The target is the lactose-specific IIa component of the PTS system from Clostridium thermobutyricum.

Target sequence: MEEVILNLMAHSGEAKSYAMEAINASKNNRFEKSEYLLQKANEELAYAQLSQSTLMQNEKNDSSLKISLLSVQAQDQLMTSMFLIDVAKELISLYLKIN

Starting nanobody, numbered sequentially along the chain: QVQLQESGGGLVQAGGSLRLSCAAAGRTDEIKWTGWFRQAPGKEREFVGTMSRSGILIYYADSVKGRFIISRDNAKNTVYLQMNSLKPEDTAVYYCAAKFDYPIRSEDYDYWGQGTQVTVSS

Backbone model:
Amino acid sequence: MEEVILNLMAHSGEAKSYAMEAINASKNNRFEKSEYLLQKANEELAYAQLSQSTLMQNEKNDSSLKISLLSVQAQDQLMTSMFLIDVAKELISLYLKIN
Amino acid sequence: QVQLQESGGGLVQAGGSLRLSCAAAGRTDEIKWTGWFRQAPGKEREFVGTMSRSGILIYYADSVKGRFIISRDNAKNTVYLQMNSLKPEDTAVYYCAAKFDYPIRSEDYDYWGQGTQVTVSS
């Protein structure tokens, strides 16, 4: 697996993990922790987006079907992590308002 | 104590843009939310938007959503309100305010600036 693809998937996974932990922290009224976890989620997302930029610069040199399929999966992971962070912000907003 | 100072108000044509600044001094490390409010003559003060300490959580009143953008400059302890597509009904004195706790069910803010006038002509 290409190093760029691996980095994109790893950072996307970390972003998702931090986003879910941020939601859970806000459920338990730990809002300072929730803000920290959201910050970590955004930092991981930024690293993933950097890896995506590198991947897209190389994409027109299509190498193999296996690499192409892994690239699609990795970019899908980035998209789902972005969506999850947006949902996390909305859920945290709800917990901030009901407390 | 925290001291807040707004600047950047003025007269602008409808459809125009204006950027307000809120500079904070004092115990700025205790601020959890920096909010923007406005008060038109003869009306109650209304919420415009607020931003969390990290700058990640940002909320807007429905009347300004999509037109106003809150941002910050951490190096200068300054929060901005970029106001785009301005309408005459946006005419008001704009205040920034600081809130020292995270729950936002109450719009009670702890410290307030003196306000800056924004006038949008038709």

None of these binders has been made or tested, and every structure and effect on binding described here is a prediction.

The first mutant carries I58T, in the nanobody's CDR2, where I58 has no steady contact with the target. Predicted affinity decreases sharply relative to the starting design, which remains the template, the design on which the next change is made. The mutant cannot be placed on the target with confidence. No lost contact explains this, but the isoleucine may support the loop from within in a way that the smaller, more polar threonine cannot.

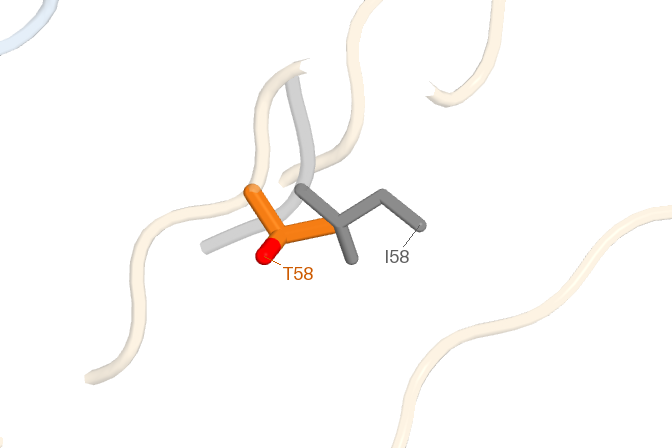
I58T, with no target residue near enough to draw; close-ups show the old side chain in gray, the new one in orange and target residues in blue. Here and below, any dashes link polar atoms that lie close in one sampled model; the discussion ignores those that don't recur across predictions.

Next door in CDR2, L57S replaces a leucine that rests against the target's L38 and K89. This mutant scores far below the template, and no reliable binding arrangement emerges. Leucine can cover both another leucine and the hydrocarbon stem of a lysine. Serine is probably too short and too polar to do either.

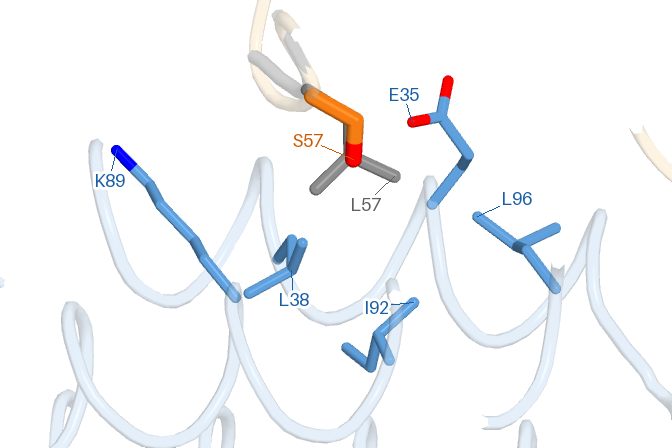
L57S, overlaid on the template's pose, with target residues E35, L38, K89, I92 and L96.

Y102F removes the hydroxyl from a CDR3 tyrosine that lies against F31, E32 and E35 on a target helix. Predicted binding is much weaker, and the mutant's position on the target becomes uncertain. The template shows no hydrogen bond from Y102 to the target, so the contacts do not account for so large a loss. One possibility is that a ring with a polar tip suits the two neighboring glutamates better than a wholly nonpolar one.

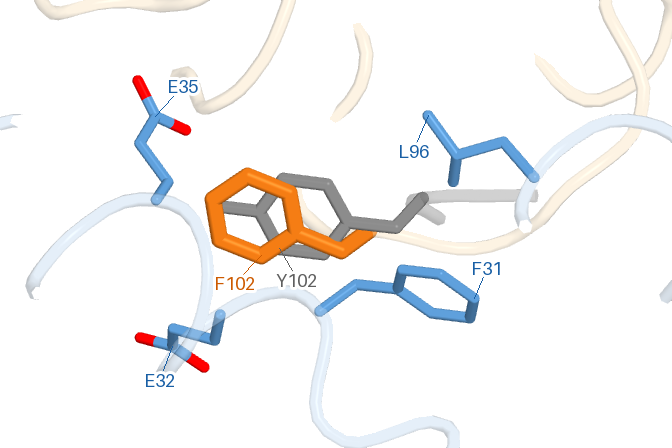
Y102F beside the target's F31, E32, E35 and L96.

Further along CDR3, R105Y changes an arginine that touches the target's K97 and N99 and forms a hydrogen bond with the N99 backbone. The result is a large decrease in predicted affinity, with no dependable model of the complex. Arginine is flexible, positively charged and rich in hydrogen bond donors, and a stiff, neutral ring may be a poor substitute at this end of the target chain.

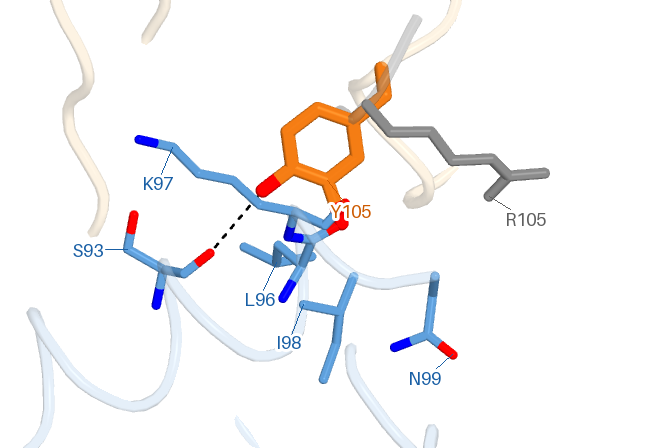
R105Y with the target's S93, L96, K97, I98 and N99.

In CDR2, S52 forms a hydrogen bond with the target's E35, and S52Y exchanges it for tyrosine. The mutant scores far below the template and finds no convincing placement. Both residues carry a hydroxyl, but tyrosine holds it much farther from the backbone. The site probably needs a short donor that meets the glutamate at close range.

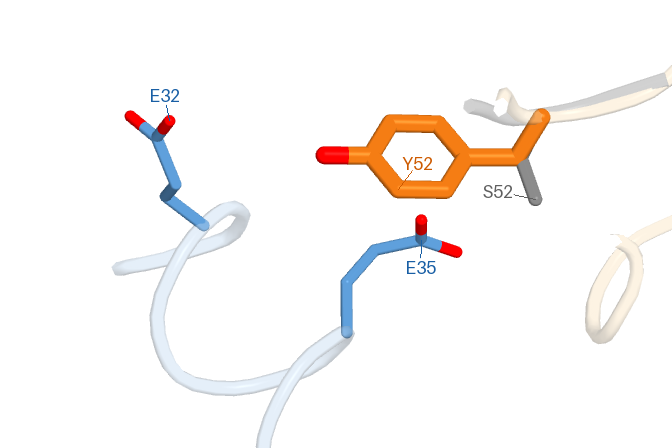
S52Y, superimposed on the template's pose, near target residues E32 and E35.

W33N alters CDR1, where the tryptophan leans on the target's L96. Predicted binding becomes far weaker, and how the mutant would sit on the target is unclear. A broad indole ring makes a good cover for an exposed leucine. The small, polar amide of asparagine likely leaves much of that nonpolar surface bare.

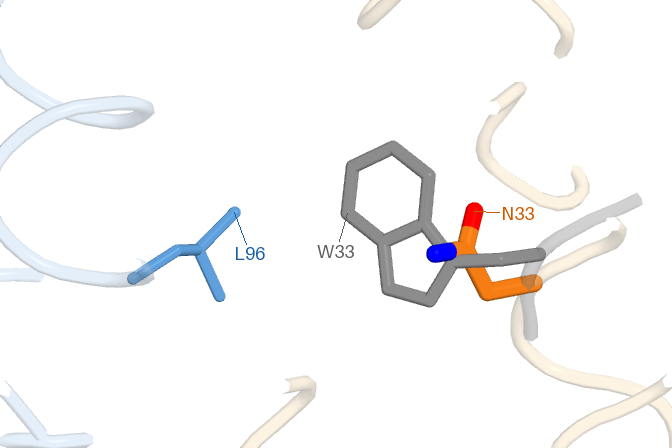
W33N and the target's L96.

Y102G removes the entire side chain that spans the target's F31, E32 and E35. Predicted affinity decreases steeply, and no trustworthy complex is obtained. Glycine offers no side-chain surface to the helix and may also loosen CDR3. Taken with Y102F, this suggests that the position benefits from the whole tyrosine, hydroxyl included.

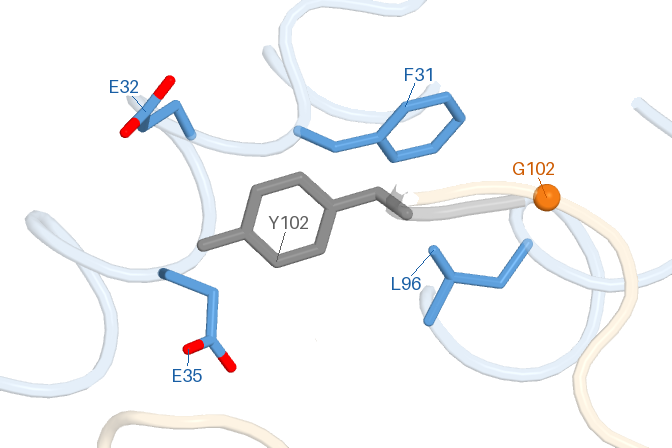
Y102G, placed on the template's pose, with the target's F31, E32, E35 and L96.

Y59H changes a CDR2 tyrosine that lies against the target's S93. This mutant scores above the template and takes its place, so H59 is carried forward. The histidine only grazes S93 in this model. Elsewhere, the binder's Y102 gains a contact with the target's L96, while R105 loses its contact with K97. These shifts do not clearly explain the gain, although a smaller polar ring may fit more comfortably beside the serine and let the loops settle differently.

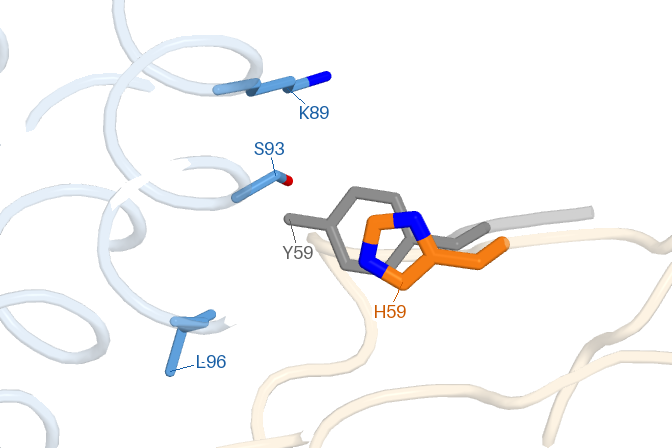
Y59H with target residues K89, S93 and L96.

On the Y59H template, R105Q replaces an arginine that touches the target's N99 and donates a hydrogen bond to its backbone. Predicted binding is weaker, and the template stays as it is. Glutamine keeps both interactions, so the difference must be sought elsewhere. The missing positive charge is a plausible cause, since N99 ends the target chain as modelled and a terminal carboxylate would attract arginine. Tyrosine lacks that charge too.

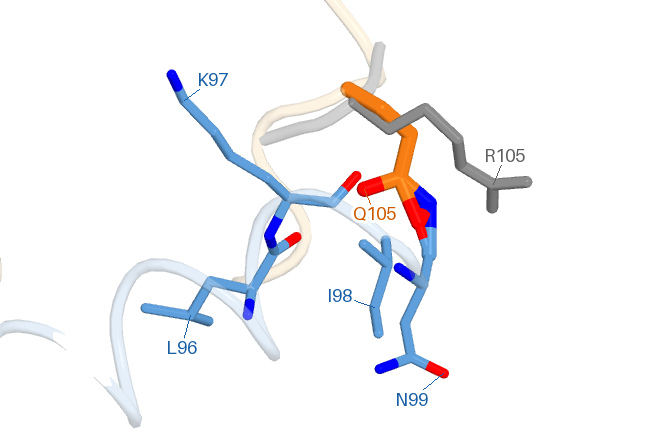
R105Q alongside the target's L96, K97, I98 and N99.

P103L changes the CDR3 proline that sits against the target's N99. The mutant scores far below the template, with its binding position left unresolved. Proline restricts the backbone, and here it lies between two contact residues, Y102 and I104. Leucine gives up that restraint and adds bulk, either of which could disturb the fit of the loop.

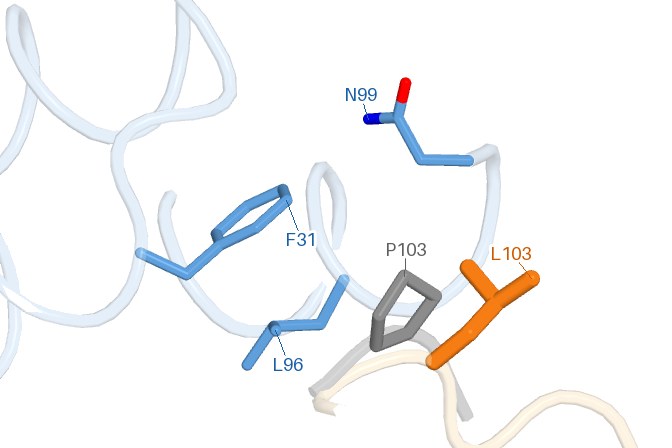
P103L, laid over the template's pose, near target residues F31, L96 and N99.

I104L swaps one isomer for another in CDR3. The side chain of I104 touches the target's L96 and K97, and its backbone forms a hydrogen bond with the backbone of L96. Predicted affinity increases, and the template now becomes Y59H/I104L. Leucine retains all these interactions. The binder's R105 now bonds to the N99 backbone through its own backbone, in place of the earlier hydrogen bond, and Y102 loses its contact with L96. Leucine branches one carbon farther out than isoleucine, which may let the loop lie more easily against the end of the target helix while preserving the nonpolar contact.

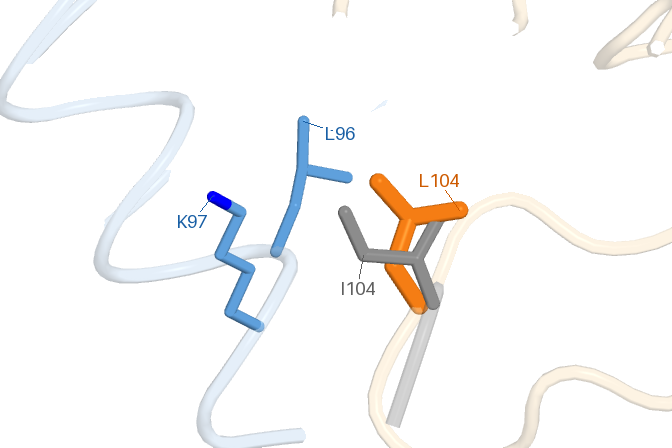
I104L next to the target's L96 and K97.

L57I makes the reverse swap in CDR2, at the leucine that meets the target's L38 and K89. Predicted binding is much weaker than for the template, and the mutant has no well-defined place on the target. Size and hydrophobicity are essentially unchanged, so shape is the likely issue. Neither serine nor isoleucine stands in for L57, which suggests that this patch needs a nonpolar group with leucine's particular reach and branching.

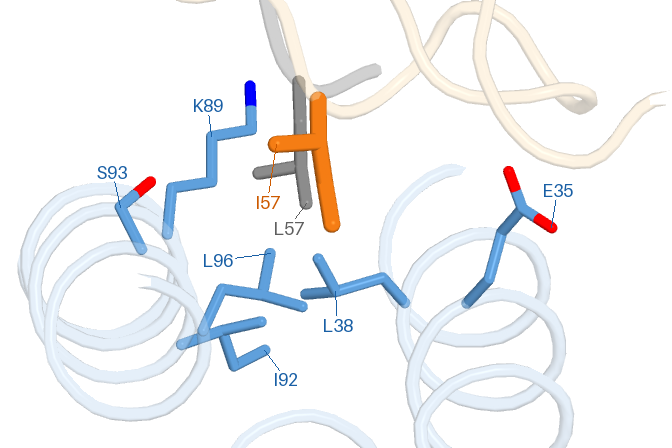
L57I among target residues E35, L38, K89, I92, S93 and L96.

The binder's S54, in CDR2, forms hydrogen bonds with the target's E35 through both its backbone and its side chain, and S54A removes the hydroxyl. This mutant scores below the template. Alanine keeps the backbone bond, but its methyl group merely touches E35. The binder's Y102 also trades its packing against E35 for a hydrogen bond. That new bond apparently does not make up for losing a short, well-placed donor beside the carboxylate.

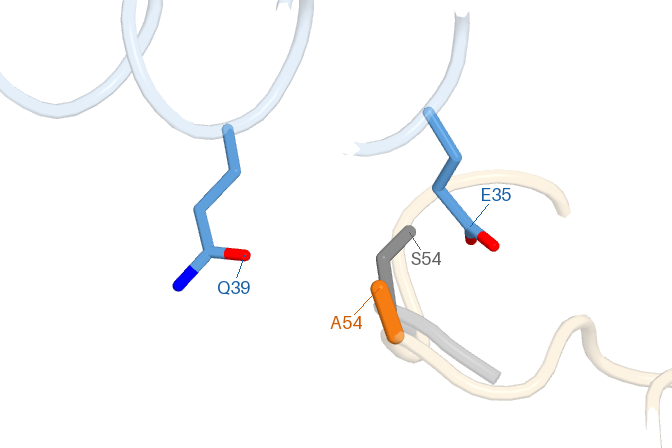
S54A with the target's E35 and Q39.

P103S returns to the CDR3 proline, which in the current template contacts the target's F31 as well as N99. Predicted affinity decreases. The serine forms a hydrogen bond with the N99 backbone but gives up the proline's packing, and the backbone bond of the binder's R105 moves from N99 to L96. Around the target's E35, S54 adds a contact and Y102 adds a hydrogen bond. As with P103L, the loss of proline's shape and rigidity is a likely cause, and the added hydrogen bonds do not seem to compensate.

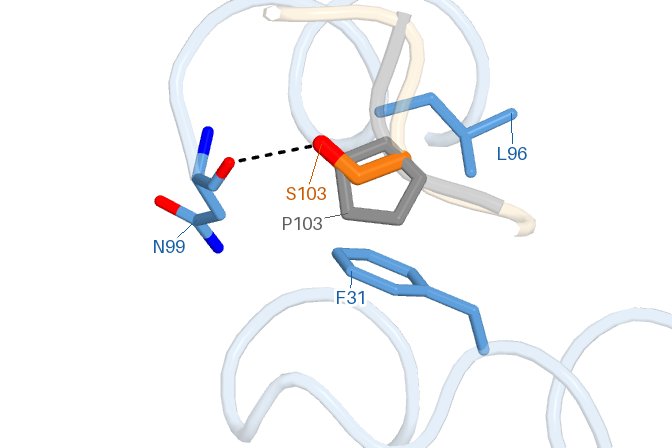
P103S beside target residues F31, L96 and N99.

R105Y is now made on the Y59H/I104L template, where the arginine touches the target's N99 and shares a backbone-to-backbone hydrogen bond with it. Predicted binding is weaker. Tyrosine stays in contact with N99, but the hydrogen bond is gone. The penalty is milder than it was on the starting design, so the cost of a change can depend on its background. All the replacements tried here are neutral, which is consistent with a role for arginine's charge.

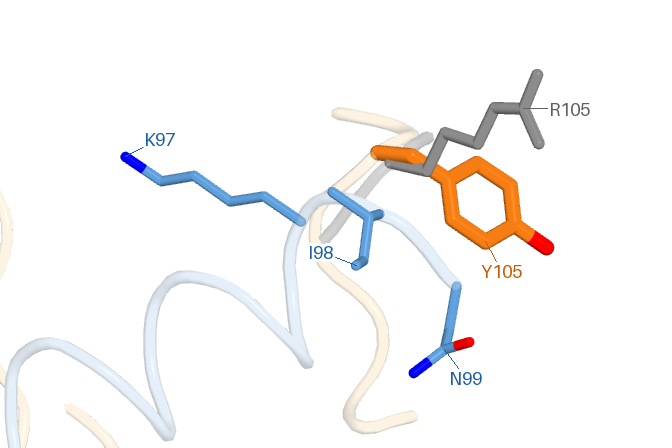
R105Y on the Y59H/I104L template, with the target's K97, I98 and N99.

S52N puts an amide in place of the CDR2 hydroxyl that bonds to the target's E35. The mutant scores far below the template. Asparagine makes only a glancing contact with E35, and the nearby S54 loses its side-chain hydrogen bond to that glutamate, although it still touches it. In CDR3, R105 loses its backbone bond to the target's N99. With S52Y, this suggests that a donor larger than serine upsets the close arrangement around E35.

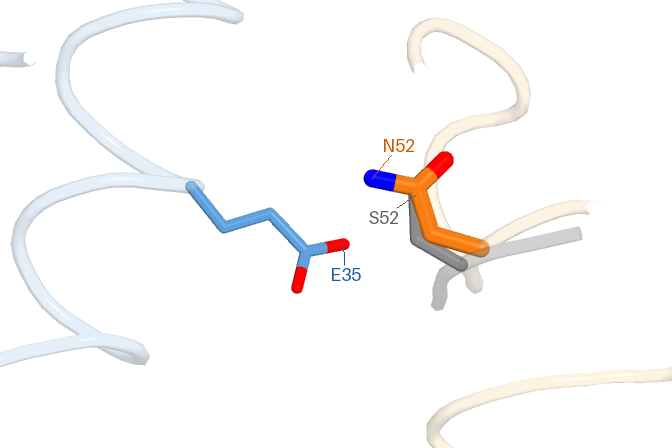
S52N and the target's E35.

L104S changes the CDR3 leucine that covers the target's L96 and K97 and pairs with the L96 backbone. There is a large decrease in predicted affinity, and the complex can no longer be modelled with confidence. Serine could in principle make the same backbone bond. Since isoleucine and leucine both support a defined complex, the nonpolar side chain probably helps to hold that bond in place.

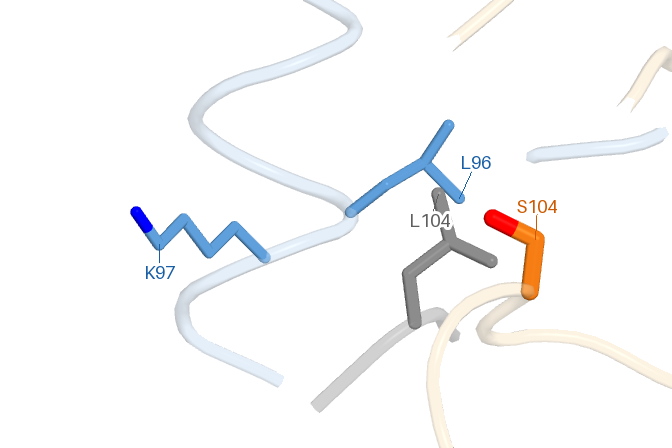
L104S with target residues L96 and K97.

The best design overall is Y59H/I104L. Its predicted binding is much stronger than that of the starting nanobody, though the modelled interface is only moderately confident. In the model of this design, H59 both touches the target's S93 and forms a hydrogen bond with it, a closer engagement than when the histidine was introduced.

Final sequence: QVQLQESGGGLVQAGGSLRLSCAAAGRTDEIKWTGWFRQAPGKEREFVGTMSRSGILIHYADSVKGRFIISRDNAKNTVYLQMNSLKPEDTAVYYCAAKFDYPLRSEDYDYWGQGTQVTVSS

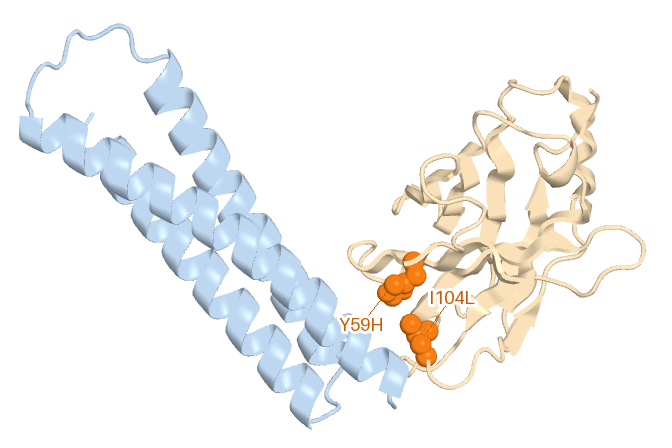
The final complex, with the target in pale blue, the nanobody in pale orange and the changed side chains, H59 and L104, as orange spheres.

The predictions favor a binder that combines closely fitted nonpolar contacts with short polar ones. The target's L96 and K97 are best covered by tryptophan at binder position 33, against L96, and leucine at 104, which touches both and pairs with the L96 backbone. The patch around the target's L38 and K89 favors leucine at 57, accompanied by I56, which also reaches Q39 but was never varied. The target's E35 is best met by serines at 52 and 54, with a full tyrosine at 102 lying across F31, E32 and E35. Near the target's N99, the models prefer a rigid proline at 103 and a positively charged arginine at 105, and beside S93 they prefer histidine to tyrosine at 59.

The changes to avoid, on these predictions, are small polar residues at 33, 57 or 104, larger side chains at 52, loss of the hydroxyl at 54 or 102, and replacement of P103 or R105. I58 is also worth keeping despite its lack of steady target contact. Even isomers need to be judged site by site, although here leucine is favored over isoleucine at both 57 and 104.